# Mutating a nanobody against a YdhG-like domain-containing protein

Target, a YdhG-like domain-containing protein: MTAAEVDAYIQAQPEPQRSTLEHLRSQILAVIPEAEQCISYAMPGFRVNGRVVAGFASYNKHIGYYPHSGQVFRMMMEDLSGYEVSEKGGGVKFPIDHAVPDALIEKLIAVRMAQAFPAG

Starting nanobody: QVQLVESGGGLVQPGGSLRLSCAASGFAISSAAMTWVRQAPGKGPEWIAVILKNGEIVRTDSTKGRFTISRDNAKNTLYLQMTSLKPEDTALYYCAKGANIKEGSGYRGPGTQVTVSS

Folding the sequences together gives this model.
């Protein structure tokens, strides 16, 4: 139900989104291989220990990446300065036709993990 | 096969220092983000810090800069330098490949116990 549903979502997308999303999924799973793939808010999501910590959706002119926390965007303003951030939609827009750097995906997930699983 | 083995824990007085080590095998630690996590009795896992592939560090403010993550790529070893230790730092400390927190997966070590007590 979970990984197969995410795969079906990605396979249904036109190029170049499909190839770019396959890569983005691989980038996310490289950081959190234990994550359960799921569908959340009608889009692919990645759940760790009961919390969705990453997700994405395909659109005609961009890919939406969703950390599922607005605090992540406040903490990463400089890192995301080259991207359009939608505070209202809770996401950041990525290109449909090329991968963003591994370091950015790593940091987005790391900051979200710190927020979702705080010390204290 | 990925393996992580932590060491350097023990009993220490409040105000003391410890340096935890995480020896990695089956992969190069420079090829992955590497994380320190702790879990105290009766609490869920608490994320402490990560060092990204490019060397950039992300950390929680809960330890107020008392804990420093670093790595030695030549020794394939991750470190957590802890200073000004407090009783509330008592926990099982473990390292993980990526941002993983789940035990028993091969992406996390078994941990090393740190006990801060008078």

The site combined the target's helical surface from D102 to A114 with V31–E34, V48, N49 and the loop around F117. The nanobody met it through CDR2, CDR3 and framework residues E46 and W47. Numbering is sequential along each chain.

Binding was never measured, and all structures and outcomes here are computed predictions. Each mutant was compared with its parent, the best design up to that point.

## N100V

Once N100V was made, the binder was predicted to grip the target more tightly than the starting design did. In CDR3, N100 had rested against target P33 and E34 and hydrogen-bonded to the E34 backbone. Valine gave up that bond but kept the packing, suggesting that a compact nonpolar group suited the surface beside the proline. N100V was carried forward.

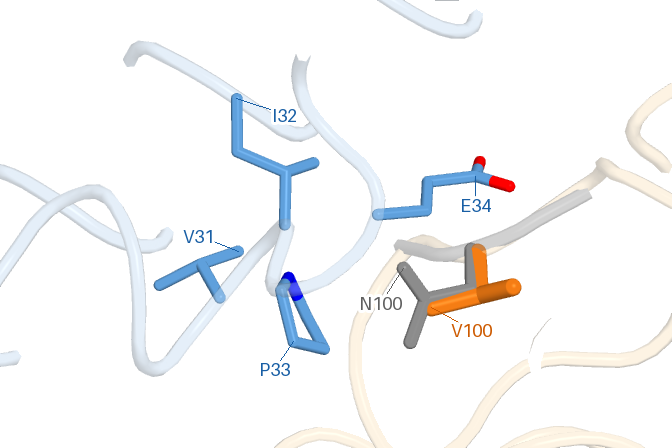
N100V beside target V31–E34, with the old side chain gray, the new one orange and target residues blue. Dashes in these pictures mark polar contacts in a single prediction; the text follows the consensus of the predictions, so the two can differ.

## E56D and A99P

With E56D and A99P in place, predicted binding was far weaker than for the parent, and no reliable pose emerged. In CDR2, E56 had formed a salt bridge with target K107, while A99 in CDR3 had shared a backbone hydrogen bond with target V31. Aspartate's shorter reach or proline's constrained backbone could have been responsible. Neither was kept.

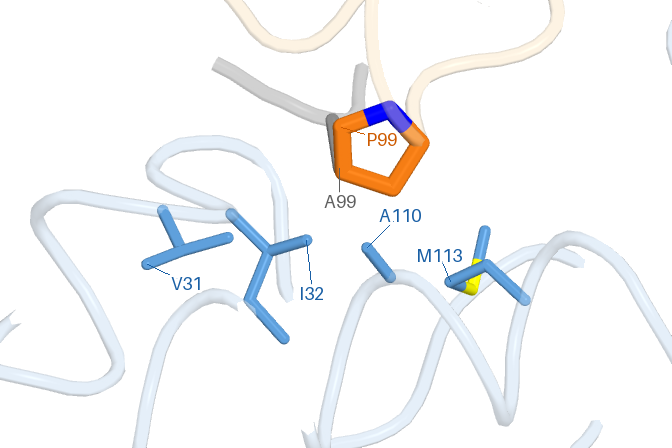
A99P near target V31, I32, A110 and M113.

## V50D

After V50D, the computed affinity was much lower, and the binder could not be placed with confidence. V50 in CDR2 had only grazed target A110, but burying a charge beside that nonpolar residue probably carried a heavy cost. Valine stayed.

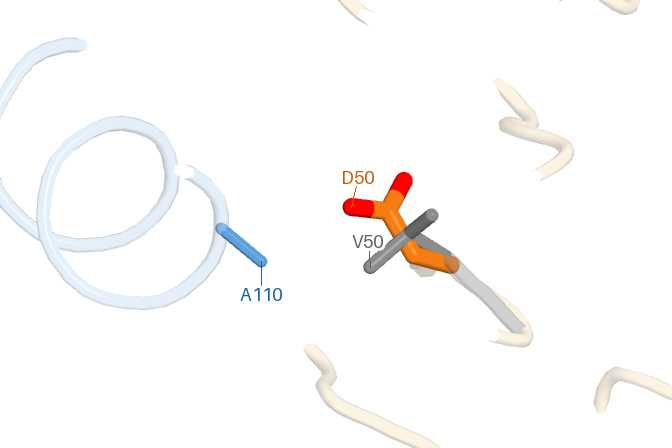
V50D laid onto the parent's pose, beside target A110.

## V58T and I101A

Once V58T and I101A were made, the modelled grip was far looser, with no dependable pose. V58 in CDR2 had lain against target A110 and V111, and I101 in CDR3 against target V48, N49, M113 and F117. Both mutations removed nonpolar surface, but their effects could not be separated, and both were dropped.

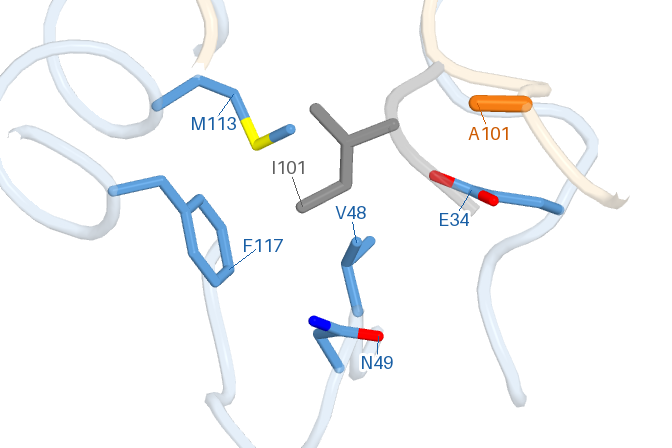
I101A laid onto the parent's pose, among target E34, V48, N49, M113 and F117.

## I101N

With I101N in place, binding was predicted to be far weaker, and the pose became uncertain. Besides its side-chain packing, binder I101 had made a backbone hydrogen bond to target E34. Asparagine's amide may have fitted poorly in the space near target M113 and F117. The parent was retained.

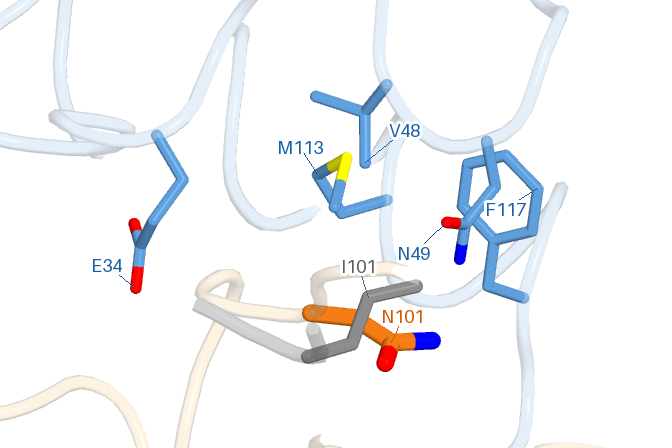
I101N among target E34, V48, N49, M113 and F117.

## K102S

After K102S, the predicted affinity was about the same. This CDR3 position kept its backbone hydrogen bond to target E34, and serine added a side-chain bond to the same residue. The added bond may only have repaid the cost of displacing water. K102S was not adopted.

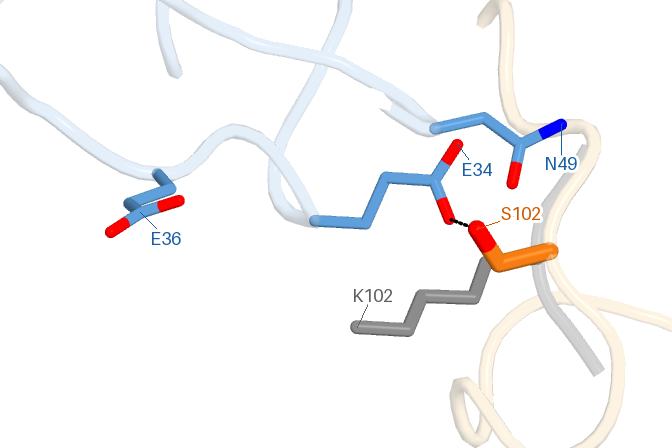
K102S near target E34, E36 and N49.

## Y107K

Once Y107K was made, the binder was expected to hold the target far more loosely, and no convincing complex formed. Binder Y107 in CDR3 had leaned on target P33. Aromatic rings pair well with proline, and a flexible, charged lysine was probably a poor substitute. Tyrosine stayed.

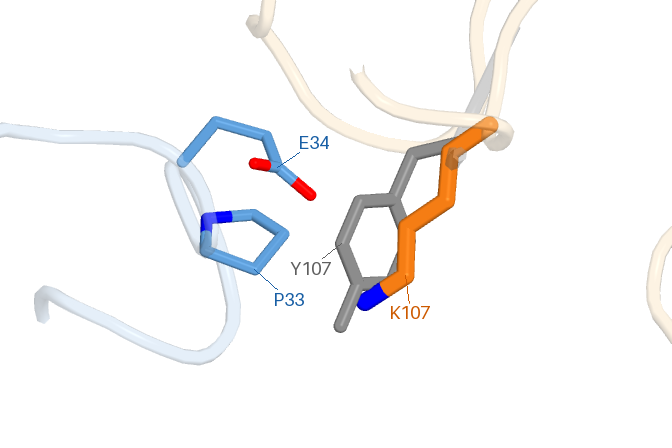
Binder Y107K beside target P33 and E34.

## A99E and I101N

With A99E and I101N in place, computed binding was far weaker, without a trustworthy pose. Binder A99 had sat against target M113 and bonded to the V31 backbone, a setting that might not accommodate glutamate. However, I101N had already caused a large predicted loss alone, so the effect of A99E remained unknown. The pair was discarded.

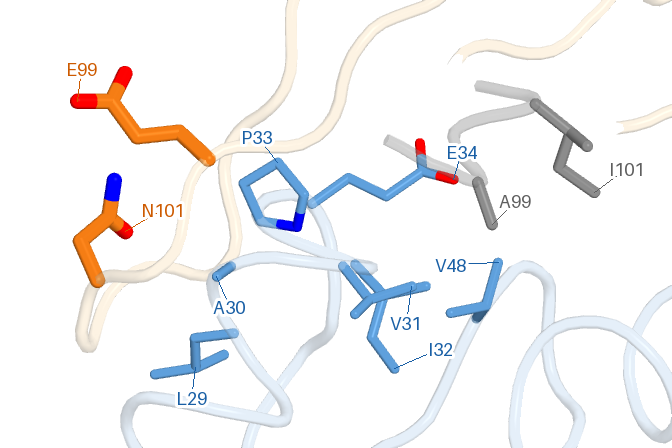
A99E and I101N laid onto the parent's pose, near target L29–E34 and V48.

## E56D and V100M

After E56D and V100M, the modelled affinity was lower. Binder D56 scarcely reached target K107, and the salt bridge disappeared. The longer M100 touched target I32 as well as P33 and E34, but binder I101 and K102 lost their backbone hydrogen bonds to E34. Either the broken bridge or a shifted CDR3 could explain the decline, and neither mutation was kept.

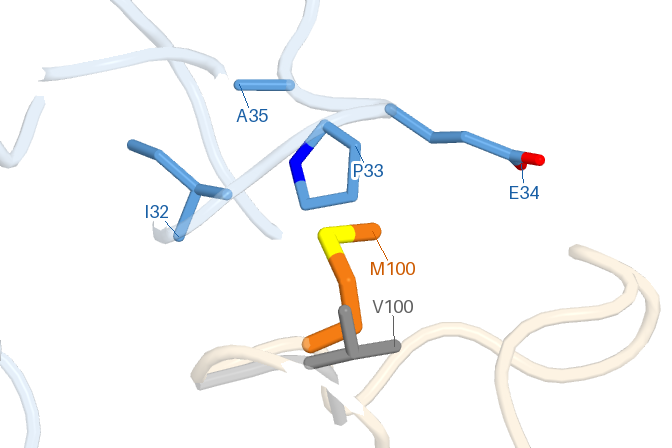
V100M beside target I32, P33, E34 and A35.

## I101P and K102R

Once I101P and K102R were made, the predicted grip was much looser, and the binder's placement was unresolved. Both positions had bonded to target E34 through their backbones. Proline has no backbone NH to donate, making it the likelier cause, although K102R was not tested alone. Both were dropped.

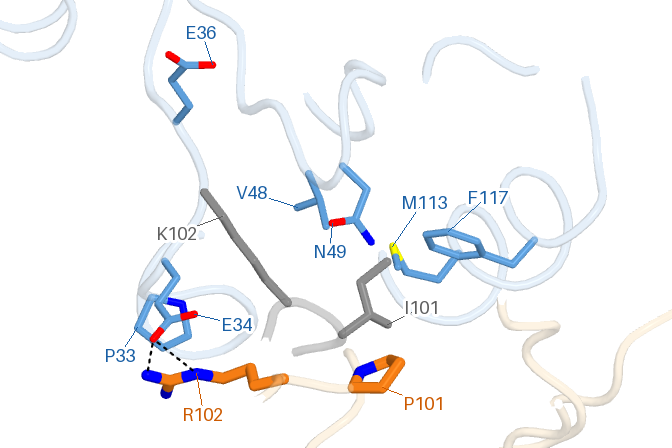
I101P and K102R near target E34, E36, N49 and F117.

## L52D

With L52D in place, predicted binding was far weaker, and no reliable pose was found. L52 in CDR2 had nestled against target E106 and K107, presumably along their hydrocarbon stems. Aspartate would have spoiled that packing and brought negative charge close to E106. Leucine stayed.

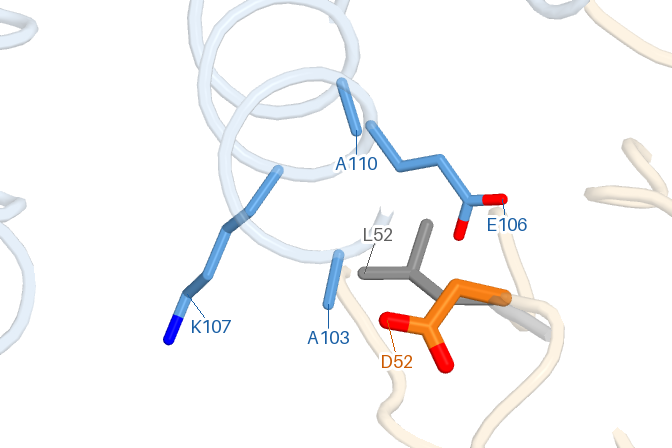
L52D laid onto the parent's pose, near target A103, E106, K107 and A110.

## A33L and K53R

After A33L and K53R, the computed affinity was higher. In CDR1, A33 had only brushed target E106, whereas leucine packed against it. In CDR2, arginine preserved lysine's salt bridges to target D102 and E106 and its backbone bond to E106, and added packing against D102. Binder I101 lost contact with target N49. Fuller coverage of the acidic patch plausibly helped, though neither mutation could be credited alone. Both entered the parent.

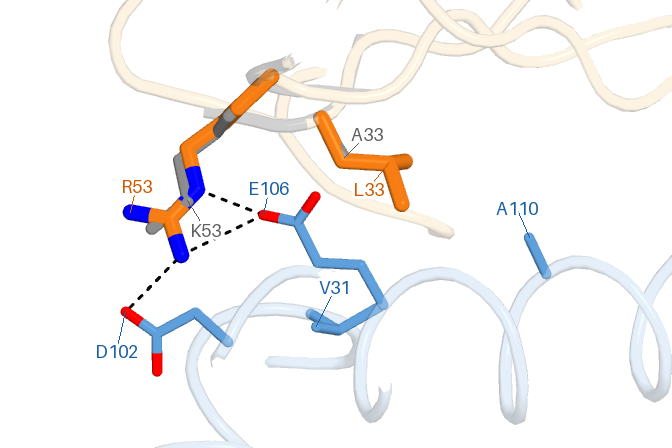
A33L and K53R with target V31, D102, E106 and A110.

## I101S

Once I101S was made, the binder was predicted to grip the target far more tightly than the parent did. Serine surrendered isoleucine's packing against target M113 and F117, kept the backbone bond to target E34, and added a side-chain hydrogen bond to E34. Elsewhere, binder W47 gained contact with target V48, binder V50 settled against target A110, and binder T60 bonded to the backbone of target A114.

A small hydroxyl-bearing residue may have secured E34 while letting the nanobody seat more closely, which the bulkier asparagine, tried in an earlier parent, apparently could not do. I101S was carried forward.

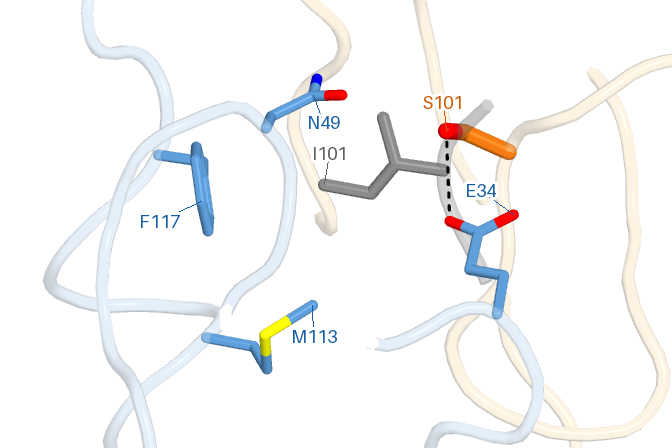
I101S with target E34, N49, M113 and F117.

## E56L

With E56L in place, modelled binding was far weaker, and the pose was no longer dependable. Leucine removed a negative charge near target D79, but also the means of forming a salt bridge with target K107. The bridge seemed to matter more than the repulsion, and E56 stayed.

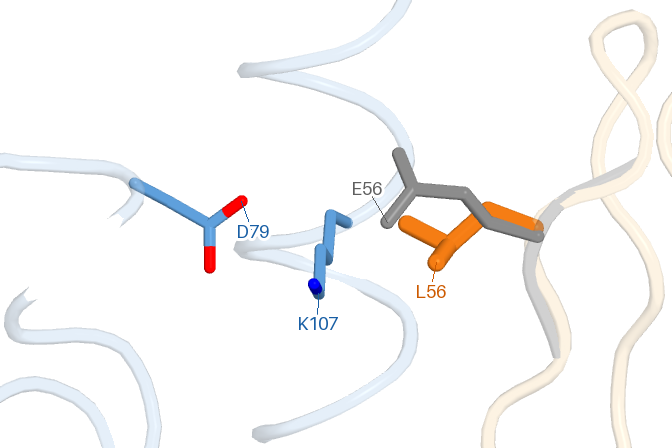
E56L laid onto the parent's pose, near target D79 and K107.

## R53K and S101P

After R53K and S101P, the predicted affinity was much lower. Binder K53 still formed salt bridges with target D102 and E106, but P101 lost the hydrogen bonds to target E34 and made no consistent contact. Binder T60 and V100 also let go of target A114 and P33, respectively. This pointed toward the proline without isolating it. Neither mutation was kept.

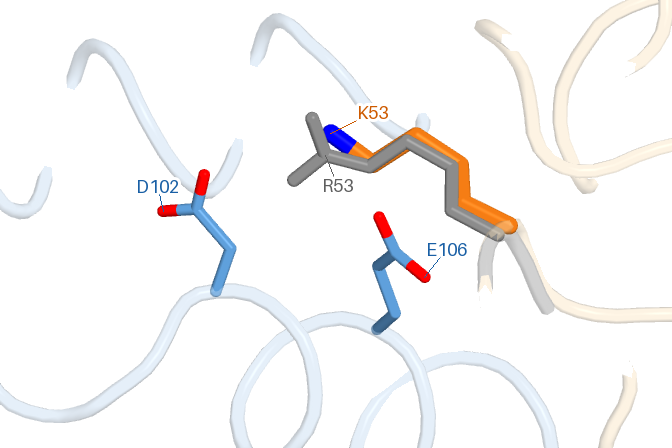
R53K beside target D102 and E106.

## R53F and K102S

Once R53F and K102S were made, the computed grip was far looser, with no credible pose. Phenylalanine could not replace arginine's salt bridges to target D102 and E106. That was the likelier cause, since K102S had been roughly neutral earlier, although binder K102 did lie against target E34 in this parent. The pair was discarded.

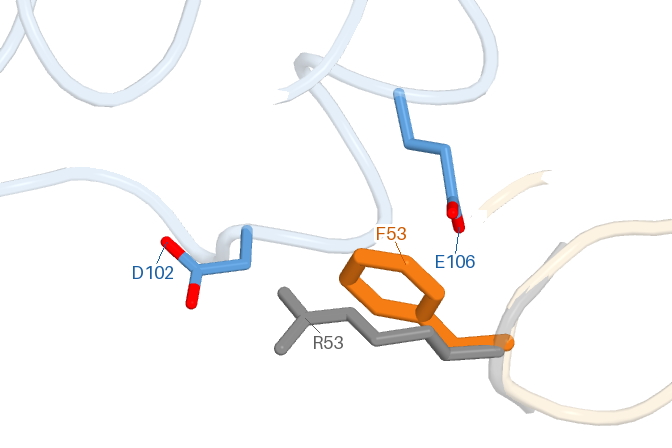
R53F beside target D102 and E106.

## S101G

With S101G in place, predicted binding was weaker than for the parent. Glycine lost both the side-chain and backbone hydrogen bonds to target E34, and new contacts between binder E46 and target A119 did not make up the difference. Small size alone appeared insufficient, so serine stayed.

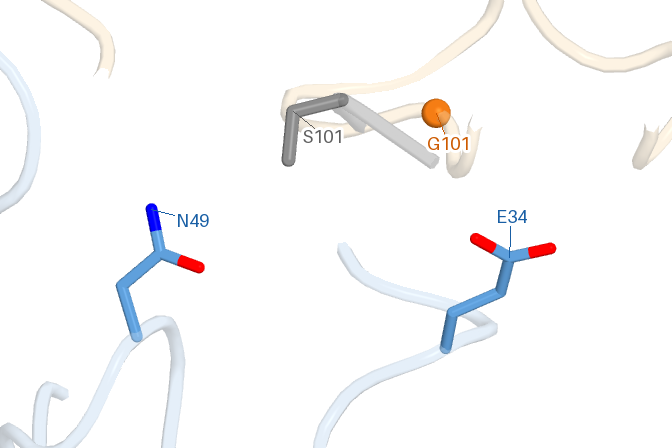
S101G near target E34 and N49.

## The design with A33L, K53R, N100V and I101S

The best design carried these four mutations. It had a confidently modelled interface and was predicted to bind far more strongly than the starting nanobody.

Final sequence: QVQLVESGGGLVQPGGSLRLSCAASGFAISSALMTWVRQAPGKGPEWIAVILRNGEIVRTDSTKGRFTISRDNAKNTLYLQMTSLKPEDTALYYCAKGAVSKEGSGYRGPGTQVTVSS

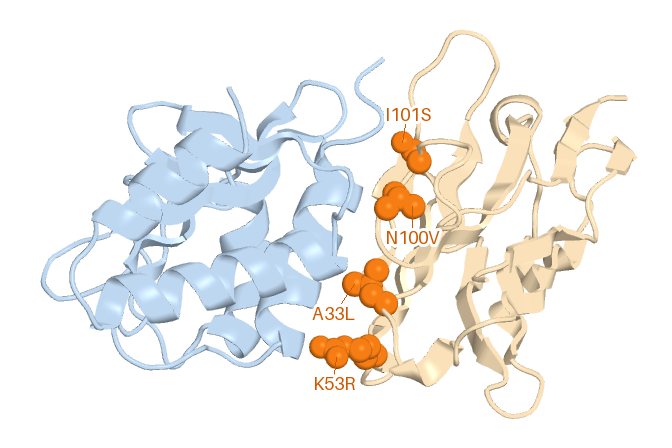
The whole final complex, with the target pale blue, the binder pale orange and side chains that differ from the start as orange spheres.

## What the predictions favored

Along target V31–E34, the predictions favored a CDR3 with compact side chains and an available backbone: valine at 100 against P33, serine at 101 bonding to E34, and backbone hydrogen bonds from 99, 101 and 102. Position 102 accepted lysine or serine in an earlier parent, while binder position 107 did much better with tyrosine than lysine.

Along the target helix, they favored complementary charges, with binder R53 facing D102 and E106, and binder E56 reaching K107. Nonpolar binder residues L33, V50, L52 and V58 packed along the same helix. Framework W47, which was never mutated, covered target V48, M113 and F117.

The predictions argued against aspartate at binder positions 50 or 52, leucine at 56, and asparagine or glycine at 101. Proline at 99 or 101, phenylalanine at 53 and aspartate at 56 also looked unfavorable, but each was seen only alongside another mutation.